Student: The target is a PadR family transcriptional regulator from Actinomycetota: MNERTAQIRKGVVELAVLGLLVGGERYGSEIVDELGGQPALALTAGTVYPLLARLLKAEMISSTWRESPVGPPRKYYELTPRAATPTRRCIRPG

The starting binder is a nanobody: QVQLVESGGGLVQAGGSLRLSCAASGRTSSILYIGWFRQAQGKEREFVATIEFLIDSTYYTNSVKGRFTISRDDATNTVYLQMNSLKPEDTAIYYCAALVNLENGDLLGESSFNYWGQGTQVTVSS

A model of the two together, with the target as the first chain:
Amino acid sequence: MNERTAQIRKGVVELAVLGLLVGGERYGSEIVDELGGQPALALTAGTVYPLLARLLKAEMISSTWRESPVGPPRKYYELTPRAATPTRRCIRPG
Amino acid sequence: QVQLVESGGGLVQAGGSLRLSCAASGRTSSILYIGWFRQAQGKEREFVATIEFLIDSTYYTNSVKGRFTISRDDATNTVYLQMNSLKPEDTAIYYCAALVNLENGDLLGESSFNYWGQGTQVTVSS
């Protein structure tokens, strides 16, 4: 896979994760499960978690720890207000 | 490939303070989280506090919020747990633990952490 194709694929995977989070917060394995069934993306834990780390660092998403009645605290991810606004990377009609 | 050594435990009067240290060695660049757990006699080991190295975020179990502060010193590969306003129910063996797998970072349970120290006793007398 050449460098240009890898960058396009990375951008598509990023948009897919961000798009899923538009619908509400998710925990990491939930993101893997919901997107891993899409053959065109071929997402796995090995792809999703490094992406989540990059998005956290870039402040496109934030994370919150939630207490659980039956287990340890779990980390949930959600869009930041910054990520909820259109970016210059978006392709616009017209 | 990560070794952790706790220190700073001891006997202290209720209302007092202690600072625990967790010195990391080995492949320390792989560490994503350092957490503190504690185990009181006759109880299961429980999560106390963690610091996530990527964004320096911290999280505390409710019973210690406002009293305990976790911090780190990158220069010495050491994480600290400052424990103030100590209560007898804080009496426990305190363990530091390191998490090195990104996908394990979803949960703050014992199984999420890859490396463990030997523990240091904290005893708070009334």

How does it sit?

Tutor: Numbering each chain sequentially, its CDR3 residues Asp106 and Leu108 form backbone hydrogen bonds with target Lys75 and Pro73. Binder Tyr33 and Tyr59 lie against target Trp65, and binder Glu52 makes a salt bridge to target Lys75. All structures and binding outcomes here are computed, with no experiment behind them.

Student: Does changing tyrosine 33 to leucine, leucine 102 to alanine and aspartate 106 to phenylalanine improve recognition? Tyr33 touches target Trp65 and Lys75; the other two share target Tyr49.

Tutor: No, predicted recognition worsens greatly, and we keep the parent, our best design so far. No reliable pose emerges to show why.

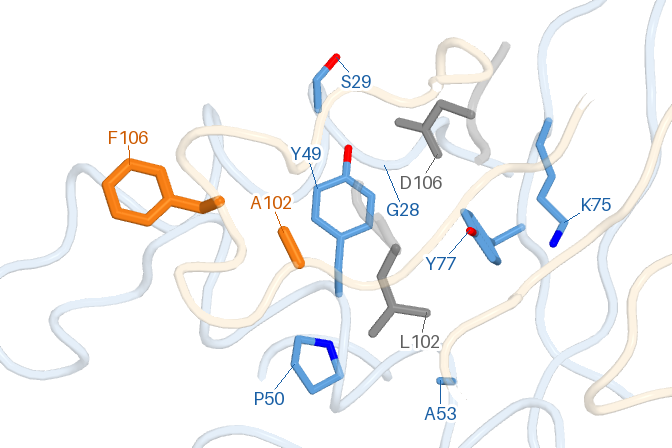
Aspartate 106 to phenylalanine and leucine 102 to alanine on the parent's pose, with old side chains gray, new ones orange and target residues, including Tyr49, blue. Dashes in these pictures mark polar contacts in a single prediction; the discussion ignores those that don't recur across predictions.

Student: Gain, loss or no change from leucine 108 to threonine? The leucine rests against target Trp65 and Pro73.

Tutor: A large predicted loss. The pose is uncertain, but smaller, polar threonine probably covers those rings poorly.

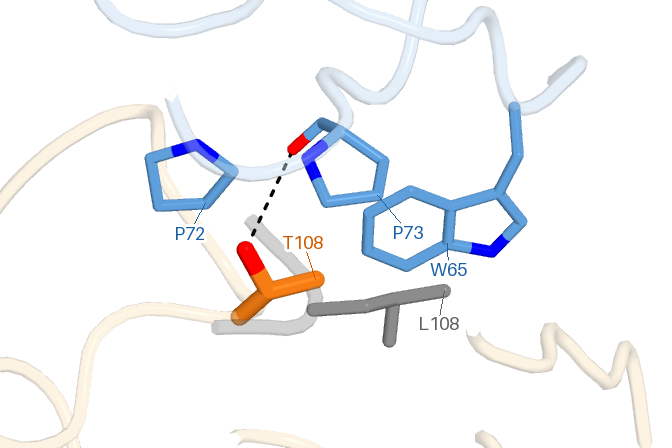
Leucine 108 to threonine, with target Trp65, Pro72 and Pro73.

Student: Do leucine 102 to phenylalanine, glutamate 103 to tyrosine and leucine 107 to tyrosine reduce the hold? The first two positions contact target Tyr49; the third, target Pro72 and Arg74.

Tutor: Yes, the predicted hold is reduced. Three aromatic rings may crowd CDR3, though there is no dependable pose.

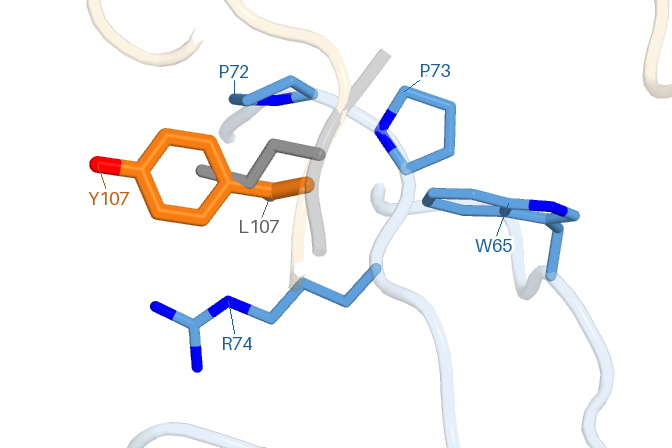
Leucine 107 to tyrosine, with target Pro72 and Arg74.

Student: Would glycine 105 to valine, aspartate 106 to leucine and leucine 108 to proline make a stronger partner? Gly105 grazes target Trp65 and Lys75; the others make those backbone bonds.

Tutor: No, a much weaker one is predicted, its placement unresolved. Proline lacks the amide hydrogen for backbone pairing, which may contribute.

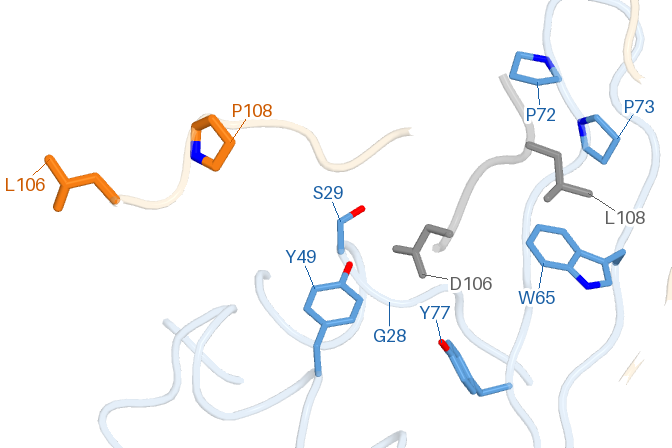
Aspartate 106 to leucine and leucine 108 to proline on the parent's pose, with target Tyr49 and Pro73.

Student: Is the mutant with leucine 54 to isoleucine, glutamate 103 to serine and leucine 108 to proline a better binder? The originals touch target Ala53, Tyr49 and Pro73, respectively.

Tutor: No, it is computed to be far poorer, without a trustworthy pose. Proline is again a suspect, but is not isolated.

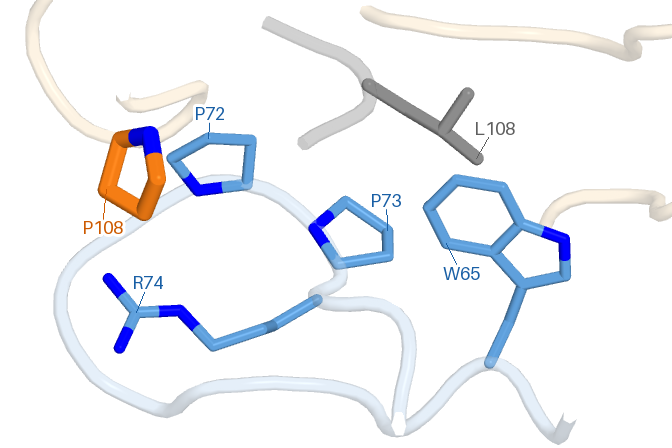
Leucine 108 to proline on the parent's pose, with target Trp65 and Pro73.

Student: Tighter, looser or the same with leucine 102 to glycine, leucine 107 to threonine and glutamate 110 to alanine? Leu102 meets target Tyr49 and Pro50, Leu107 meets target Pro72 and Arg74, and Glu110 has no steady partner.

Tutor: Tighter in the model, so this becomes the parent. Thr107 keeps target Pro72, Gly102 makes little contact and Ala110 stays free. Binder Asn104 replaces Glu103 against target Tyr49 and hydrogen-bonds to it. Perhaps the trimmed loop settles better, though no single mutation can be credited.

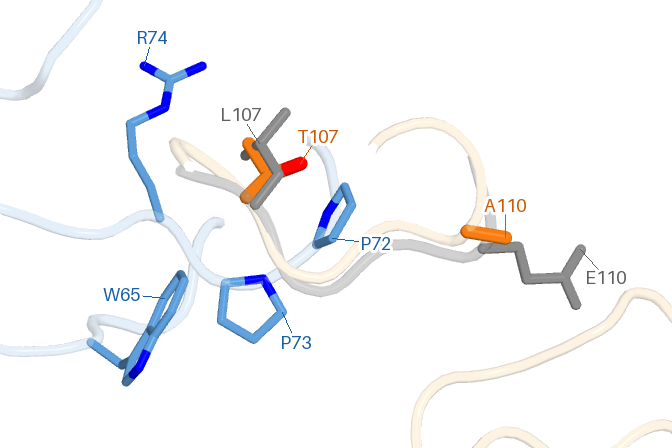
Leucine 107 to threonine and glutamate 110 to alanine, with target Pro72 and Arg74.

Student: Does glycine 105 to leucine improve recognition? The glycine skims target Tyr49, Trp65 and Lys75.

Tutor: No, predicted recognition is far worse. Leucine makes only glancing contacts, and binder Asp106 loses its packing against target Tyr49, suggesting that the bulk disturbs its neighbor.

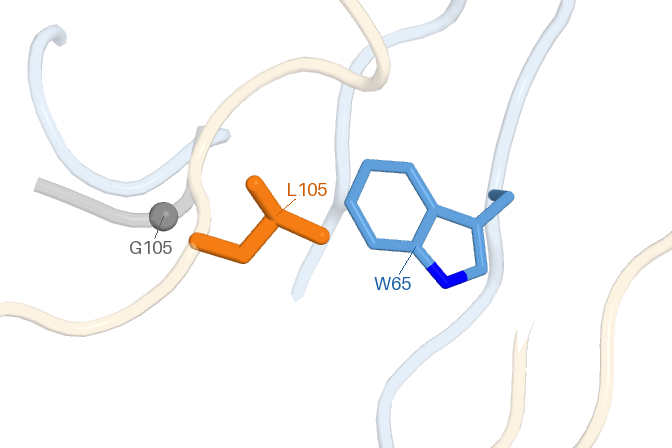
Glycine 105 to leucine, with target Trp65.

Student: Gain, loss or no change from aspartate 106 to phenylalanine alone? The aspartate hydrogen-bonds to target Gly28, Ser29 and Tyr49.

Tutor: A large predicted loss, with no clear pose. In this parent, the ring apparently cannot compensate for those polar bonds.

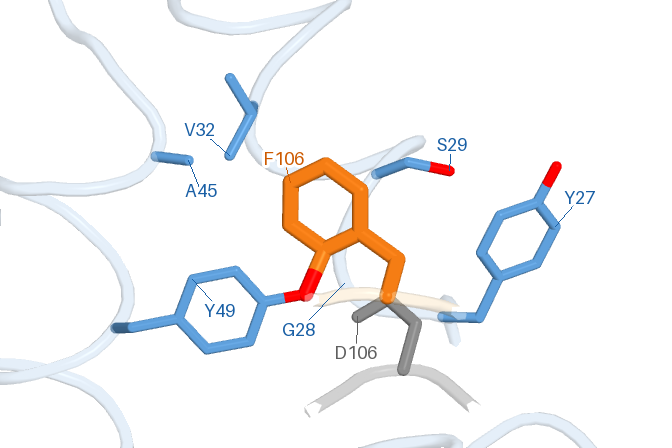
Aspartate 106 to phenylalanine, with target Gly28, Ser29 and Tyr49.

Student: Do asparagine 104 to glycine, aspartate 106 to threonine and leucine 108 to threonine reduce the hold? The first two bond to target Tyr49; Leu108 covers target Trp65 and Pro73.

Tutor: Yes, the expected hold drops sharply. Placement is unreliable, possibly because several CDR3 anchors change together.

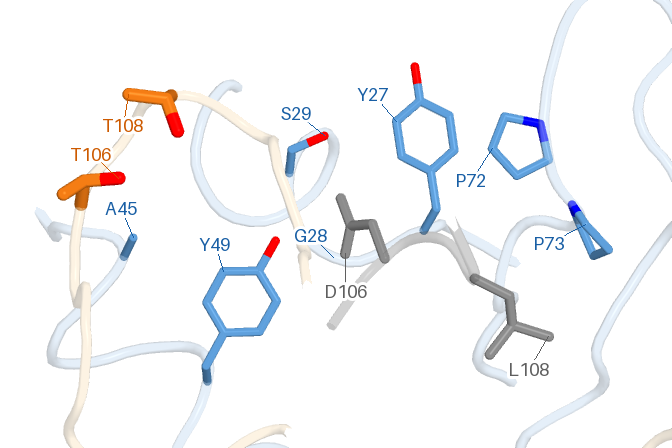
Aspartate 106 and leucine 108 to threonine on the parent's pose, with target Tyr49 and Pro73.

Student: Does tyrosine 59 to aspartate make a stronger partner? This CDR2 tyrosine lies against target Trp65 and Pro73 and hydrogen-bonds to target Glu67.

Tutor: No, a far weaker one is predicted, its pose uncertain. Aspartate removes the ring and may repel that glutamate.

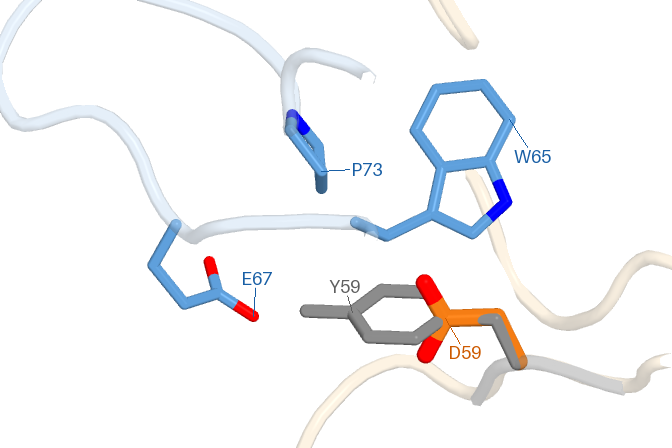
Tyrosine 59 to aspartate on the parent's pose, with target Trp65, Glu67 and Pro73.

Student: Does tyrosine 33 to leucine alone give a better binder? This CDR1 tyrosine presses against target Trp65 and Lys75, hydrogen-bonding to the latter.

Tutor: Yes, it is predicted to be better, and becomes the parent. Leucine only brushes those residues, so the contacts do not explain the gain.

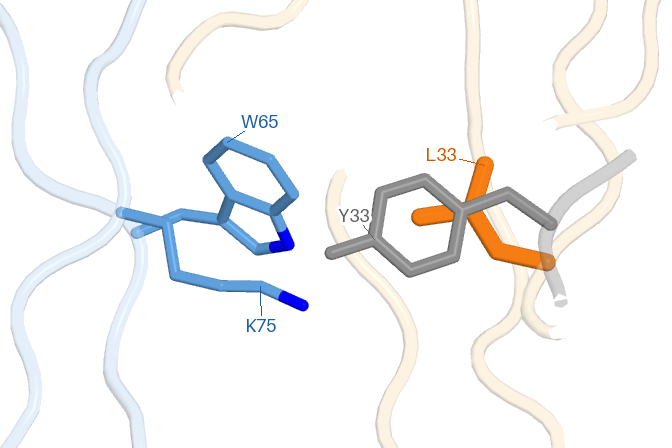
Tyrosine 33 to leucine, with target Trp65 and Lys75.

Student: Tighter, looser or the same with aspartate 106 to isoleucine, threonine 107 to methionine and glycine 109 to proline? Asp106 bonds to target Gly28, Ser29 and Tyr49; Thr107 touches target Pro72, which Gly109 grazes.

Tutor: Much looser by prediction, with no settled pose. Lost hydrogen bonds or a stiffened loop could be responsible.

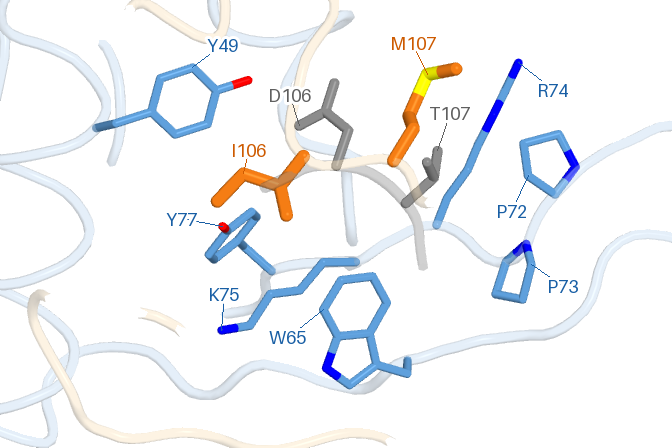
Aspartate 106 to isoleucine and threonine 107 to methionine, with target Tyr49 and Pro72.

Student: Do threonine 50 to serine and glycine 102 to arginine improve recognition? Thr50, in CDR2, brushes target Trp65; Gly102 brushes target Tyr49 and Pro50.

Tutor: No, modelled recognition worsens greatly. Arg102 reaches target Tyr49, but Ser50 has no lasting contact. Binder Glu52 and Asn104 lose hydrogen bonds to target Trp65 and Tyr49, which may outweigh the new packing.

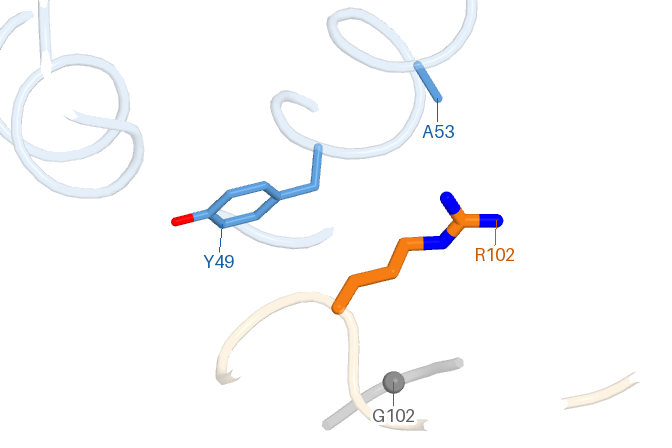
Glycine 102 to arginine, with the parent laid onto the mutant's pose beside target Tyr49 and Ala53.

Student: Gain, loss or no change from glycine 102 to alanine with aspartate 106 to phenylalanine? Both border target Tyr49, and Asp106 also bonds to target Gly28 and Ser29.

Tutor: A predicted loss. The pose shifts, with Ala102 against target Tyr49 and Phe106 against target Tyr49, Trp65 and Lys75. That packing seemingly fails to repay the lost polar bonds.

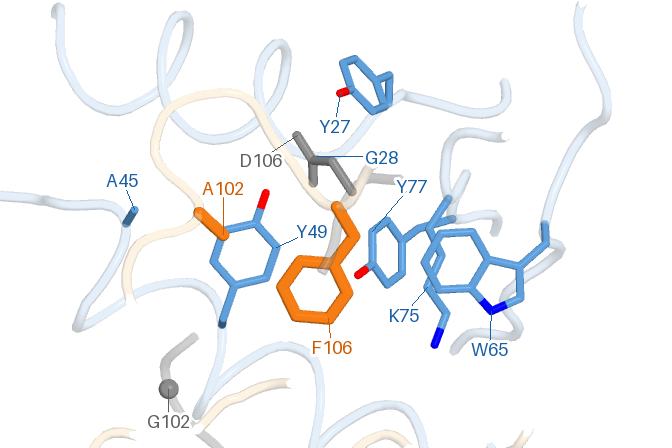
Aspartate 106 to phenylalanine and glycine 102 to alanine, with target Tyr49, Trp65 and Lys75.

Student: Do glycine 105 to alanine and threonine 107 to glutamate reduce the hold? Gly105 skims target Tyr49, Trp65 and Lys75; Thr107 rests on target Pro72.

Tutor: Yes, the computed hold falls steeply. Glu107 gains a salt bridge to target Arg74, but binder Asn104 loses its bond to target Tyr49 and binder Leu32 leaves target Ala53, perhaps costing more.

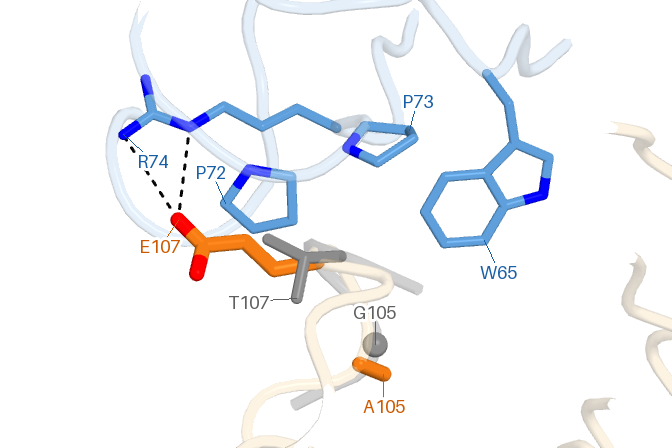
Threonine 107 to glutamate and glycine 105 to alanine, with target Trp65, Pro72 and Arg74.

Student: Would leucine 33 to phenylalanine, glutamate 52 to threonine and asparagine 104 to phenylalanine make a stronger partner? Leu33 grazes target Trp65 and Lys75, Glu52 bonds to both, and Asn104 bonds to target Tyr49.

Tutor: No, a much weaker one is expected. Losing the salt bridge is a plausible cause, but the pose is too doubtful to tell.

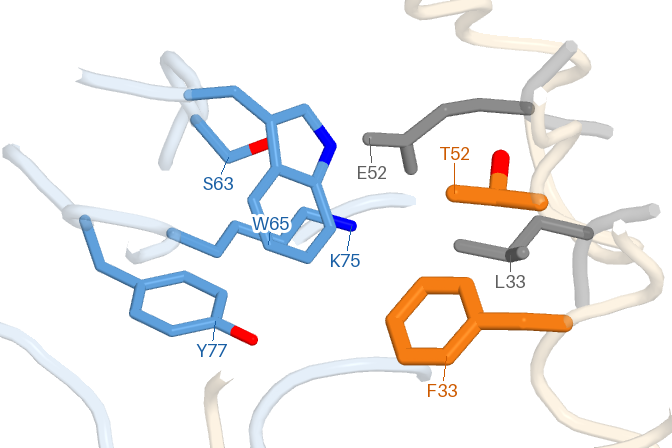
Glutamate 52 to threonine and leucine 33 to phenylalanine, with target Trp65 and Lys75.

Student: Does glycine 105 to alanine with aspartate 106 to phenylalanine give a better binder? Gly105 lightly touches target Tyr49, and Asp106 bonds to target Gly28, Ser29 and Tyr49.

Tutor: Yes, it is predicted to be better, and both mutations stay. Ala105 meets target Tyr49, while Phe106 nestles among target Gly28, Val32, Tyr49, Leu52 and Tyr77, keeping its backbone bond to target Lys75. Alanine may steer the ring into this largely hydrophobic pocket, since Phe106 fares poorly in every mutant retaining Gly105, although those also differ elsewhere.

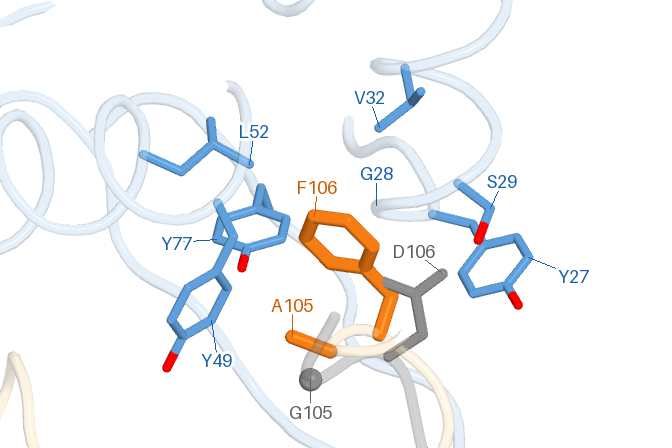
Aspartate 106 to phenylalanine and glycine 105 to alanine, with target Val32, Tyr49, Leu52 and Tyr77.

Student: Which design is best overall?

Tutor: That one, predicted to be far better than the start, with a confidently modelled interface. It carries Leu33, Gly102, Ala105, Phe106, Thr107 and Ala110: QVQLVESGGGLVQAGGSLRLSCAASGRTSSILLIGWFRQAQGKEREFVATIEFLIDSTYYTNSVKGRFTISRDDATNTVYLQMNSLKPEDTAIYYCAALVNGENAFTLGASSFNYWGQGTQVTVSS

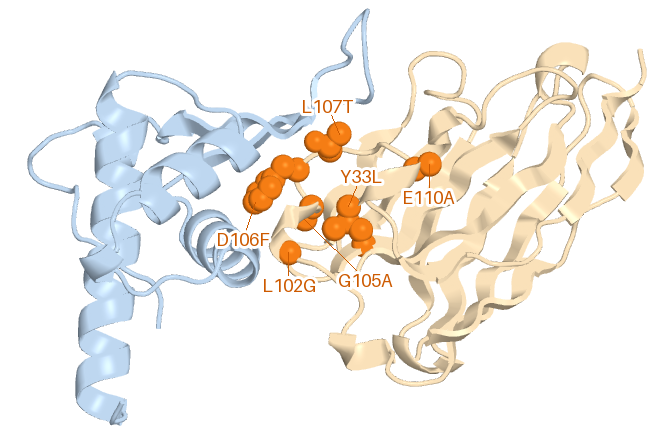
The final complex, with the target pale blue, the binder pale orange and changed side chains as orange spheres.

Student: What does this target want from a binder?

Tutor: The predictions favor a CDR3 whose backbone pairs with target Pro73 and Lys75, with aromatic Phe106 in the pocket, small Ala105 beside it and hydrophobic Leu108 against target Trp65. In CDR2, they favor aromatic Tyr59 bonding to target Glu67, acidic Glu52 facing target Lys75, and aliphatic Leu54 and Ile55 around target Ala53. Apart from Tyr59 and Leu108, these are judged only in combination.

They argue against leucine at binder position 105, threonine at 108 and aspartate at 59, and, less certainly, against bulk at 102 or proline at 108. Replacing binder Asp106 is favored only where phenylalanine comes together with Ala105, so neighboring positions are best judged together.